The target was a family 28 glycosyl transferase from Chitinophagaceae, possibly a single domain of the full protein. The site was a mostly helical surface with adjoining loops, and the binder was a 64-residue minibinder.

Target sequence: MNVFVTIGSQEPFSRLHHLVDELAPEFPALRFLAQTTGSDSFRGRHIEVLSFIPPVAFKKHLEEADLVIAHAGIGTILNVLELQKPLIVFPRLGRLHETRDDHQVATARAFEKQGYLHVAEDGPQLRAHLEAFLQGRLPPAAPIAPHASPGLLESLSEFIGK

Starting binder: MTIEELVEIARKKVGDKLDPDDIREAFEKLVERGHTPEEIDKKIKSFKSPLELIIFIFEVLASQ

Every structure and every effect on binding described here came from computation, with nothing measured at the bench. Each round mutated the best design so far, called the parent. Mutations were always in the binder, and residues numbered above 64 belong to the target.

## Round 1: position 43

The p.Lys43Leu mutation replaced a charged side chain in helix 3 with a hydrophobic one. The starting binder had no reliable placement on the target, so the partners of Lys43 were unknown. The change was predicted to be deleterious and was dropped. The variant could not be placed either, leaving no contacts to explain why.

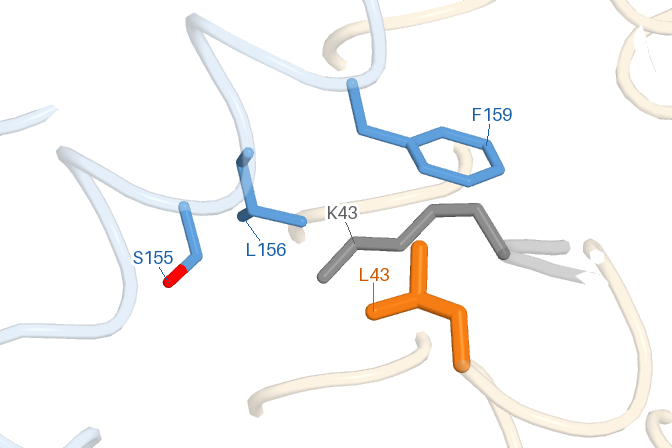
Binder mutation p.Lys43Leu is shown with the old side chain in gray, the new one in orange, and target Ser155, Leu156 and Phe159 in blue. Only one of the repeated predictions is pictured each time, with dashes for its possible hydrogen bonds; the description keeps to bonds found in a majority of the models.

## Round 2: positions 51, 54 and 58

In helix 4, p.Leu51Ile/p.Ile54Ala/p.Phe58Asn reshaped one hydrophobic residue, shortened another and made a third polar. None had assignable contacts. The set was predicted to be neutral and was not kept. With the binding mode still undefined, this said little about what these positions tolerate in an interface.

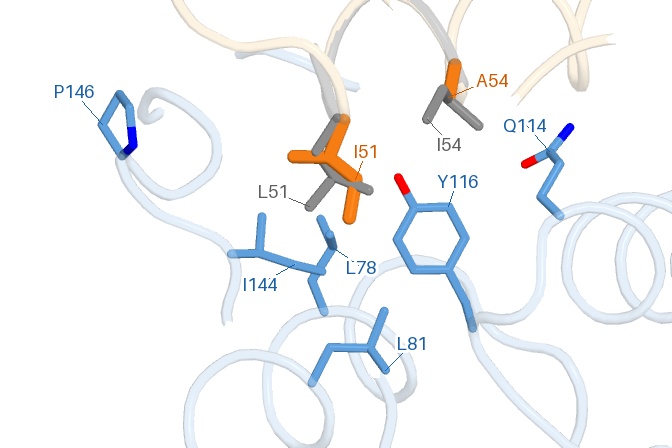
Mutations p.Leu51Ile/p.Ile54Ala appear with target Leu78, Leu81, Tyr116 and Ile144, the parent overlaid on the variant's pose.

## Round 3: positions 56 and 58

Two helix 4 aromatic rings, both without known partners, were removed by p.Phe56Gln/p.Phe58Ile. The variant came out behind in the prediction and was discarded. Its docking remained uncertain, and neither mutation could be singled out.

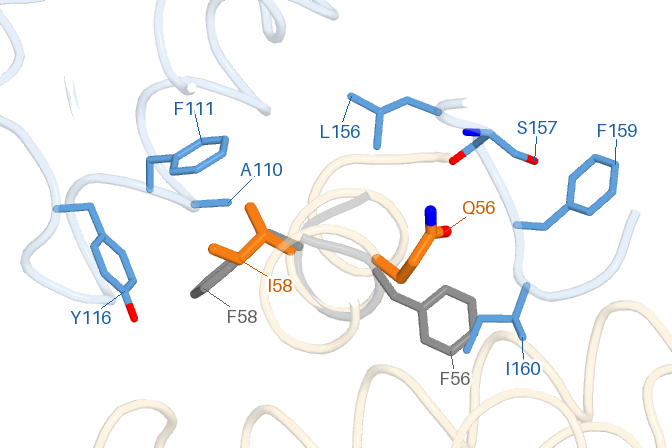
Mutations p.Phe56Gln/p.Phe58Ile appear with target Phe111, Leu156, Phe159 and Ile160, the parent overlaid on the variant's pose.

## Round 4: positions 51 and 61

With p.Leu51Lys/p.Leu61Lys, two helix 4 leucines of unknown role became positively charged. This was predicted to weaken binding, so the parent stayed. Losing hydrophobic surface may have mattered, but there was no dependable complex to check that against.

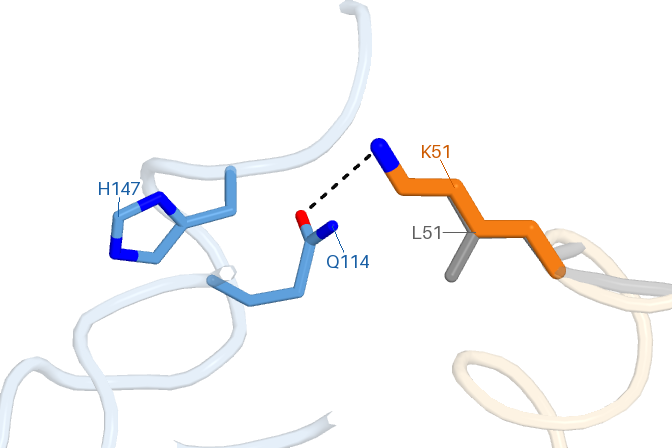
Mutation p.Leu51Lys appears with target Gln114 and His147, the parent overlaid on the variant's pose.

## Round 5: position 35

The p.His35Phe mutation put a nonpolar ring in place of a loop histidine with no established contacts. It was predicted to be damaging and was rejected. The model again settled on no clear orientation, so the cause stayed open.

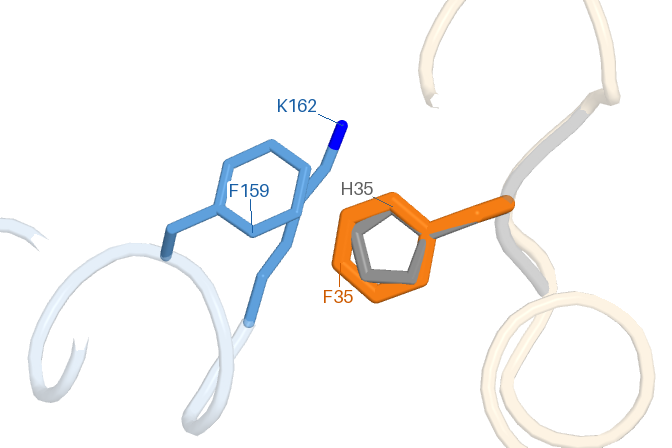
Mutation p.His35Phe appears with target Phe159 and Lys162, the parent overlaid on the variant's pose.

## Round 6: position 63

Near the C-terminus, p.Ser63Thr added a methyl group to a serine whose partners were unknown. The mutation was predicted to be tolerated, but it brought neither a gain nor a credible placement and was left behind.

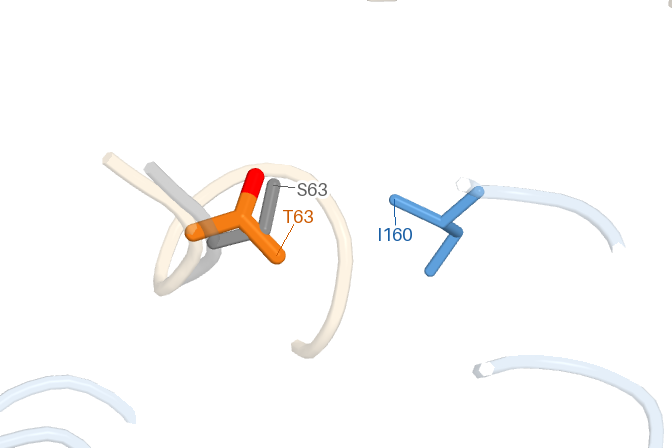
Mutation p.Ser63Thr appears with target Ile160, the parent overlaid on the variant's pose.

## Round 7: positions 35 and 58

The pair p.His35Lys/p.Phe58Tyr put a flexible, charged residue in the loop and added a hydroxyl to a helix 4 ring. Neither old residue had defined contacts. The pair was predicted to be beneficial, and this variant became the parent.

An interface could now be read. Binder Lys35 lay against target Phe159 and hydrogen-bonded to its backbone, while Tyr58 rested on target Ala106, Thr107 and Ala110. Lysine plausibly suited its spot because its methylenes can cover a ring while its amine reaches a carbonyl, although the two mutations were not tested separately.

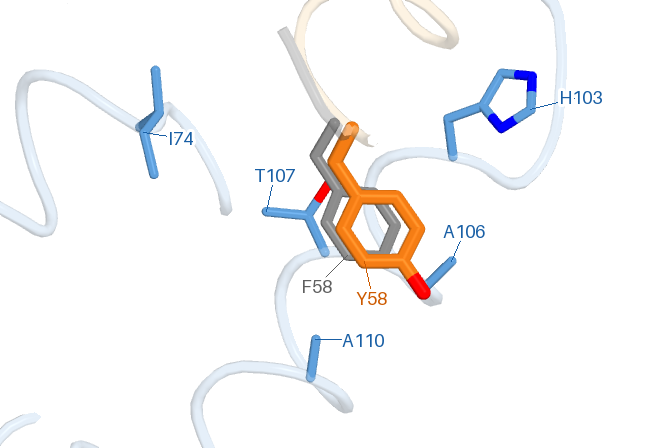
Mutation p.Phe58Tyr is shown with target Ile74, His103, Ala106, Thr107 and Ala110.

## Round 8: positions 17, 47 and 51

Next came p.Lys17Arg/p.Phe47Trp/p.Leu51Asn. In the parent, Lys17 grazed target Gln114, Phe47 sat on target Leu152 and Leu156, and Leu51 nestled among target Phe111, Tyr116, Ile144 and His147. The combination was predicted to be severely damaging and was dropped.

The binder lost its defined placement. A polar asparagine in a largely hydrophobic pocket was a likely contributor, though the bulkier tryptophan or the arginine could also have been responsible.

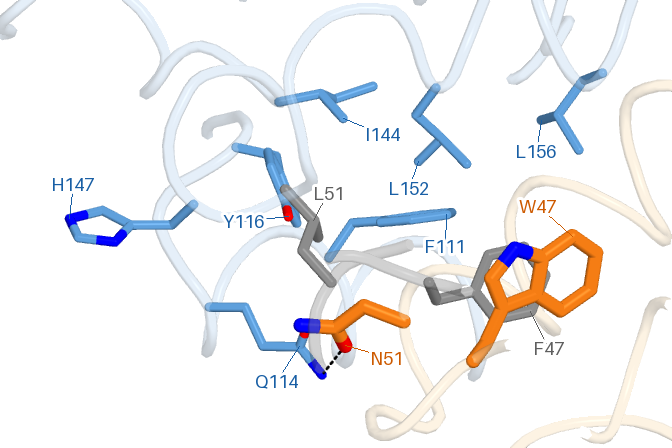
Mutations p.Phe47Trp/p.Leu51Asn are shown with target Phe111, Tyr116, Ile144, Leu152 and Leu156.

## Round 9: position 61

The p.Leu61Met mutation changed a helix 4 residue that leaned on target His103 and hydrogen-bonded to it through the binder backbone. The prediction was neutral, and leucine was retained. Methionine only brushed His103, suggesting that close contact there contributed little.

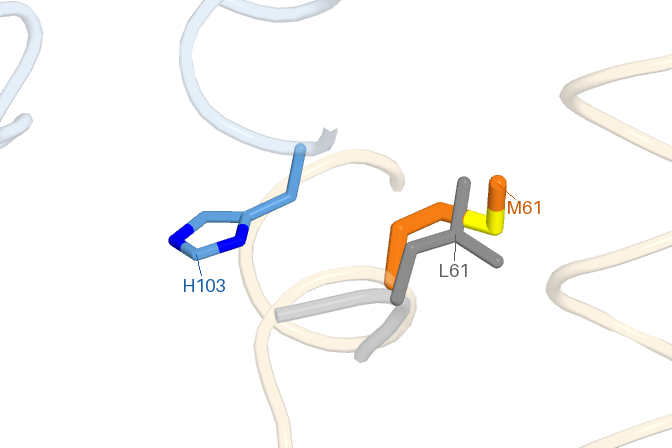
Mutation p.Leu61Met is shown with target His103.

## Round 10: position 58

With p.Tyr58Thr, a small hydroxyl-bearing residue replaced the ring covering target Ala106, Thr107 and Ala110. The variant came out level in the prediction, so the parent was unchanged.

Thr58 kept only the Thr107 contact, while binder Ile54 picked up target Gln114. The aromatic ring therefore seemed dispensable in this background.

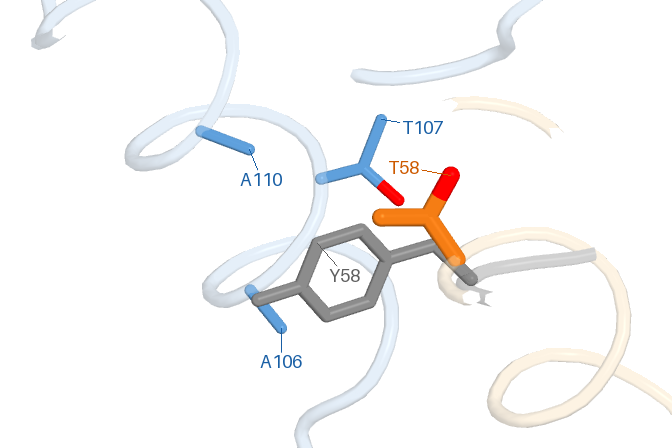
Mutation p.Tyr58Thr is shown with target Ala106, Thr107 and Ala110.

## Round 11: position 17

The p.Lys17Ser mutation shortened a loop residue that made only glancing contact with target Gln114. It was predicted to strengthen binding and was carried forward.

Ser17 tucked against target Ala110 and hydrogen-bonded to Gln114. Elsewhere, the backbone of binder Asp16 bonded to target Lys113, Leu30 met target Ile160, and Ile54 reached Gln114, while Phe47 lost target Leu152. A small, uncharged side chain probably let the loop approach the target helix, and removing a positive charge near Lys113 may also have helped.

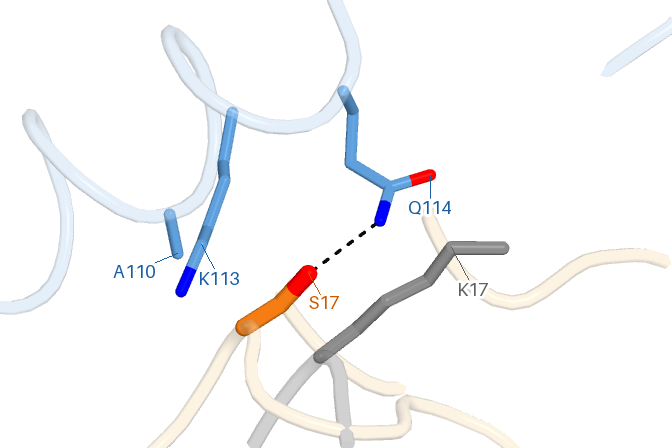
Mutation p.Lys17Ser is shown with target Ala110, Lys113 and Gln114.

## Round 12: position 22

In helix 2, p.Asp22Tyr replaced an aspartate that just skimmed target His103 and Ala106. It was predicted to be neutral and was not adopted. Tyrosine made fuller contact with both residues, so extra packing at this spot apparently offered no net benefit.

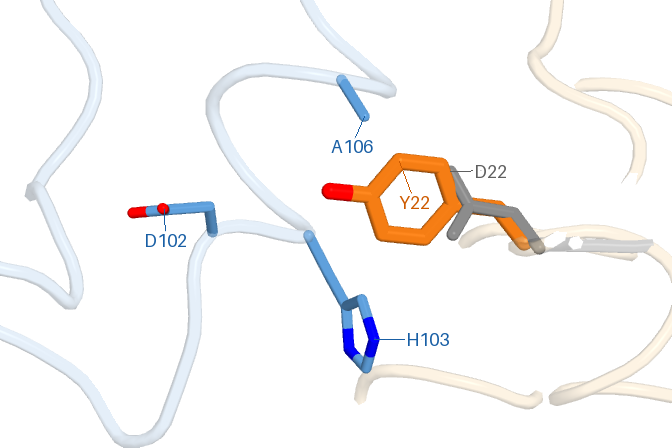
Mutation p.Asp22Tyr is shown with target Asp102, His103 and Ala106.

## Round 13: positions 35 and 56

The pair p.Lys35Trp/p.Phe56Val altered two neighbours of target Phe159. Lys35 had lain against it and bonded to its backbone, while Phe56 had covered it along with target Leu156 and Ile160. The variant came out far behind in the prediction and was discarded.

No trustworthy complex remained. Tryptophan probably could not reproduce the lysine's hydrogen bond, and valine may have been too short to span the hydrophobic patch. Either could account for the loss.

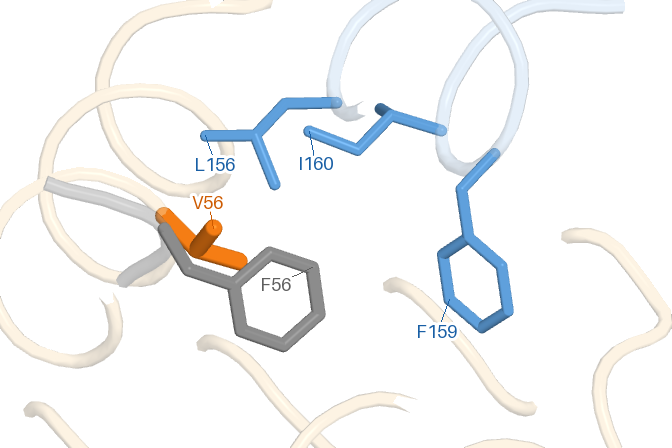
Mutation p.Phe56Val appears with target Leu156, Phe159 and Ile160, the variant overlaid on the parent's pose.

## Round 14: positions 35 and 51

With p.Lys35Met/p.Leu51Thr, the mutations fell on the lysine bonded to target Phe159 and the leucine seated against target Phe111, Tyr116 and His147. They were predicted to be strongly deleterious, and the parent stood.

The binding mode again became uncertain. Methionine offers similar reach to lysine without the amine, and threonine is shorter and more polar than leucine. A lost hydrogen bond and an underfilled pocket were thus both plausible causes.

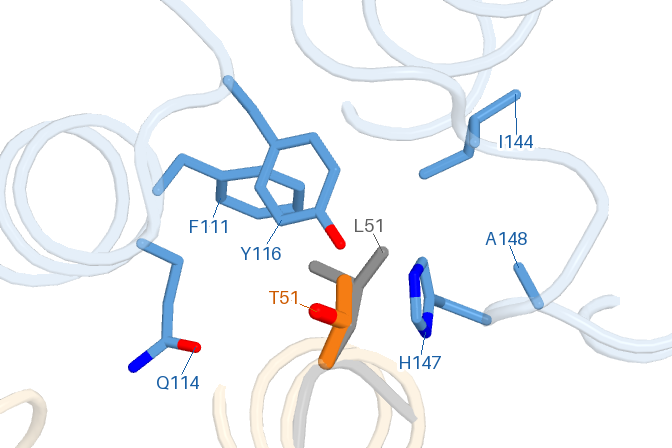
Mutation p.Leu51Thr appears with target Phe111, Tyr116, Ile144 and His147, the variant overlaid on the parent's pose.

## Round 15: position 30

The p.Leu30Phe mutation enlarged a helix 2 residue resting on target Phe159 and Ile160. It was predicted to weaken binding greatly and was rejected.

This one change left the binder without a reliable placement. Since both side chains are hydrophobic, shape was the likelier problem: a rigid ring may have crowded the interface or the binder's own helices.

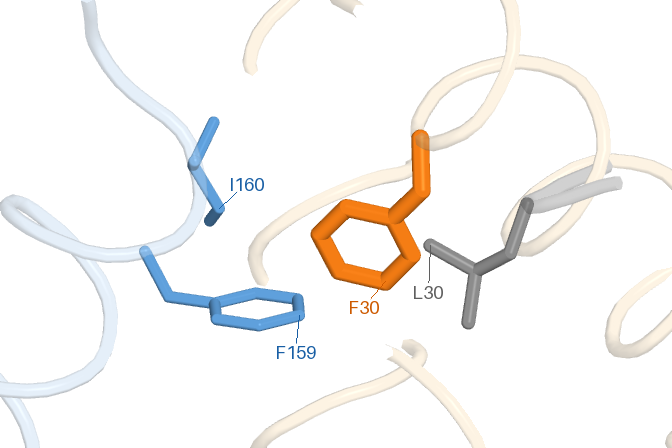
Mutation p.Leu30Phe is shown with target Phe159 and Ile160.

## Round 16: positions 55, 58 and 60

Helix 4 received p.Ile55Ala/p.Tyr58Ser/p.Val60Thr. Ile55 had contacted target Leu78, Phe111 and Leu152, and Val60 had contacted target Ile160. In this parent's model, Tyr58 lay against target Ile74, Gln104 and Thr107 and hydrogen-bonded to the Ala72 backbone. The trio was predicted to be highly advantageous and gave the new parent.

All three positions now made lighter contact. Ala55 grazed target Ile74, Phe111, Leu152 and Leu156, Ser58 sat on Thr107, and Thr60 brushed Ile160. Elsewhere, target Gln114 gained a hydrogen bond to the backbone of binder Val14 and contact with Pro50, and binder Arg33 bonded to the Ile160 backbone. Leu51 lost Phe111, and Ile54 lost Gln114.

The local contacts did not explain so large a gain. Reduced bulk may have let the whole binder seat better, but no single mutation could take the credit.

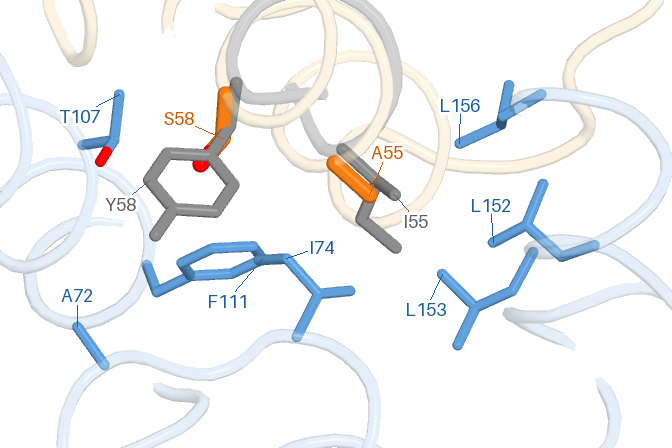
Mutations p.Ile55Ala/p.Tyr58Ser are shown with target Ala72, Ile74, Thr107, Phe111, Leu152 and Leu156.

## Round 17: position 54

The p.Ile54Leu mutation moved the branch point of a helix 4 side chain lying on target Ala110 and Phe111. It came out ahead in the prediction and was kept.

Leu54 held both contacts and added target Gln114. Binder Leu51 regained Phe111 and reached target Leu81, while Leu18 met target Ala106. With size unchanged, leucine's shape probably fitted better, and its greater preference for helices may have contributed.

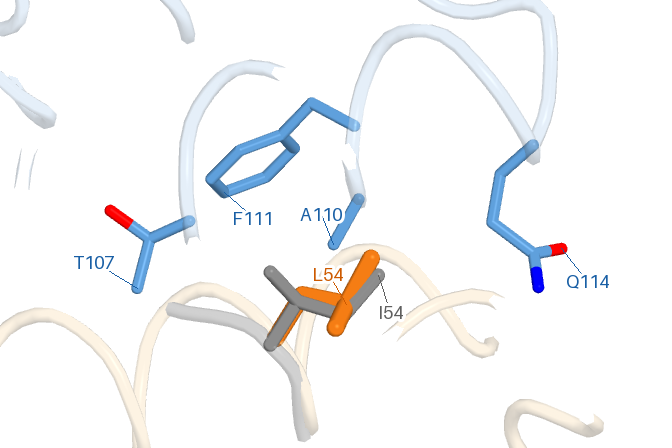
Mutation p.Ile54Leu is shown with target Thr107, Ala110, Phe111 and Gln114.

## The resulting design

The best design overall came from round 17 and carried p.Lys17Ser/p.His35Lys/p.Ile54Leu/p.Ile55Ala/p.Phe58Ser/p.Val60Thr. It finished far ahead of the start in the prediction, with a confidently modelled interface.

Final binder: MTIEELVEIARKKVGDSLDPDDIREAFEKLVERGKTPEEIDKKIKSFKSPLELLAFISETLASQ

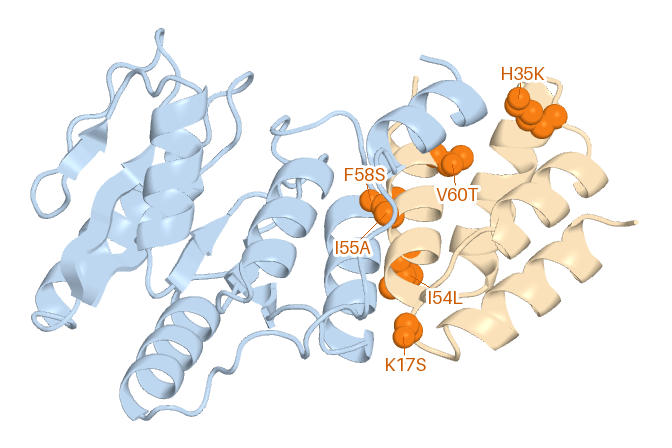
The whole final complex is shown with the target in pale blue, the binder in pale orange, and side chains that differ from the start as orange spheres.

## What the predictions favored

The predictions favored well-fitted hydrophobic residues on two target patches. Binder Leu51 occupied the pocket formed by target Leu78, Leu81, Phe111, Tyr116 and Ile144, with Leu54 alongside on Ala110 and Phe111. Binder Leu30, Phe47 and Phe56 together covered target Leu156, Phe159 and Ile160. The rest of helix 4 fared best with small residues at 55 and 58 and threonine at 60, taken as a set.

Around these patches, the favored design placed hydrogen-bonding side chains: a short Ser17 for target Gln114, Lys35 and Arg33 for the target backbone from Phe159 to Gly161, and Lys43 for target Ser155. Binder Glu25 and Glu52 bonded to target His103 and Ser149, respectively, although like Arg33 they were never varied.

The clearest things to avoid were phenylalanine at binder position 30 and, in the starting background, phenylalanine at 35 or leucine at 43. Every variant with a polar residue at 51 or without the ring at 56 was also disfavored, though always alongside other mutations. Overall, the predictions rewarded fit and well-placed hydrogen bonds more than added bulk.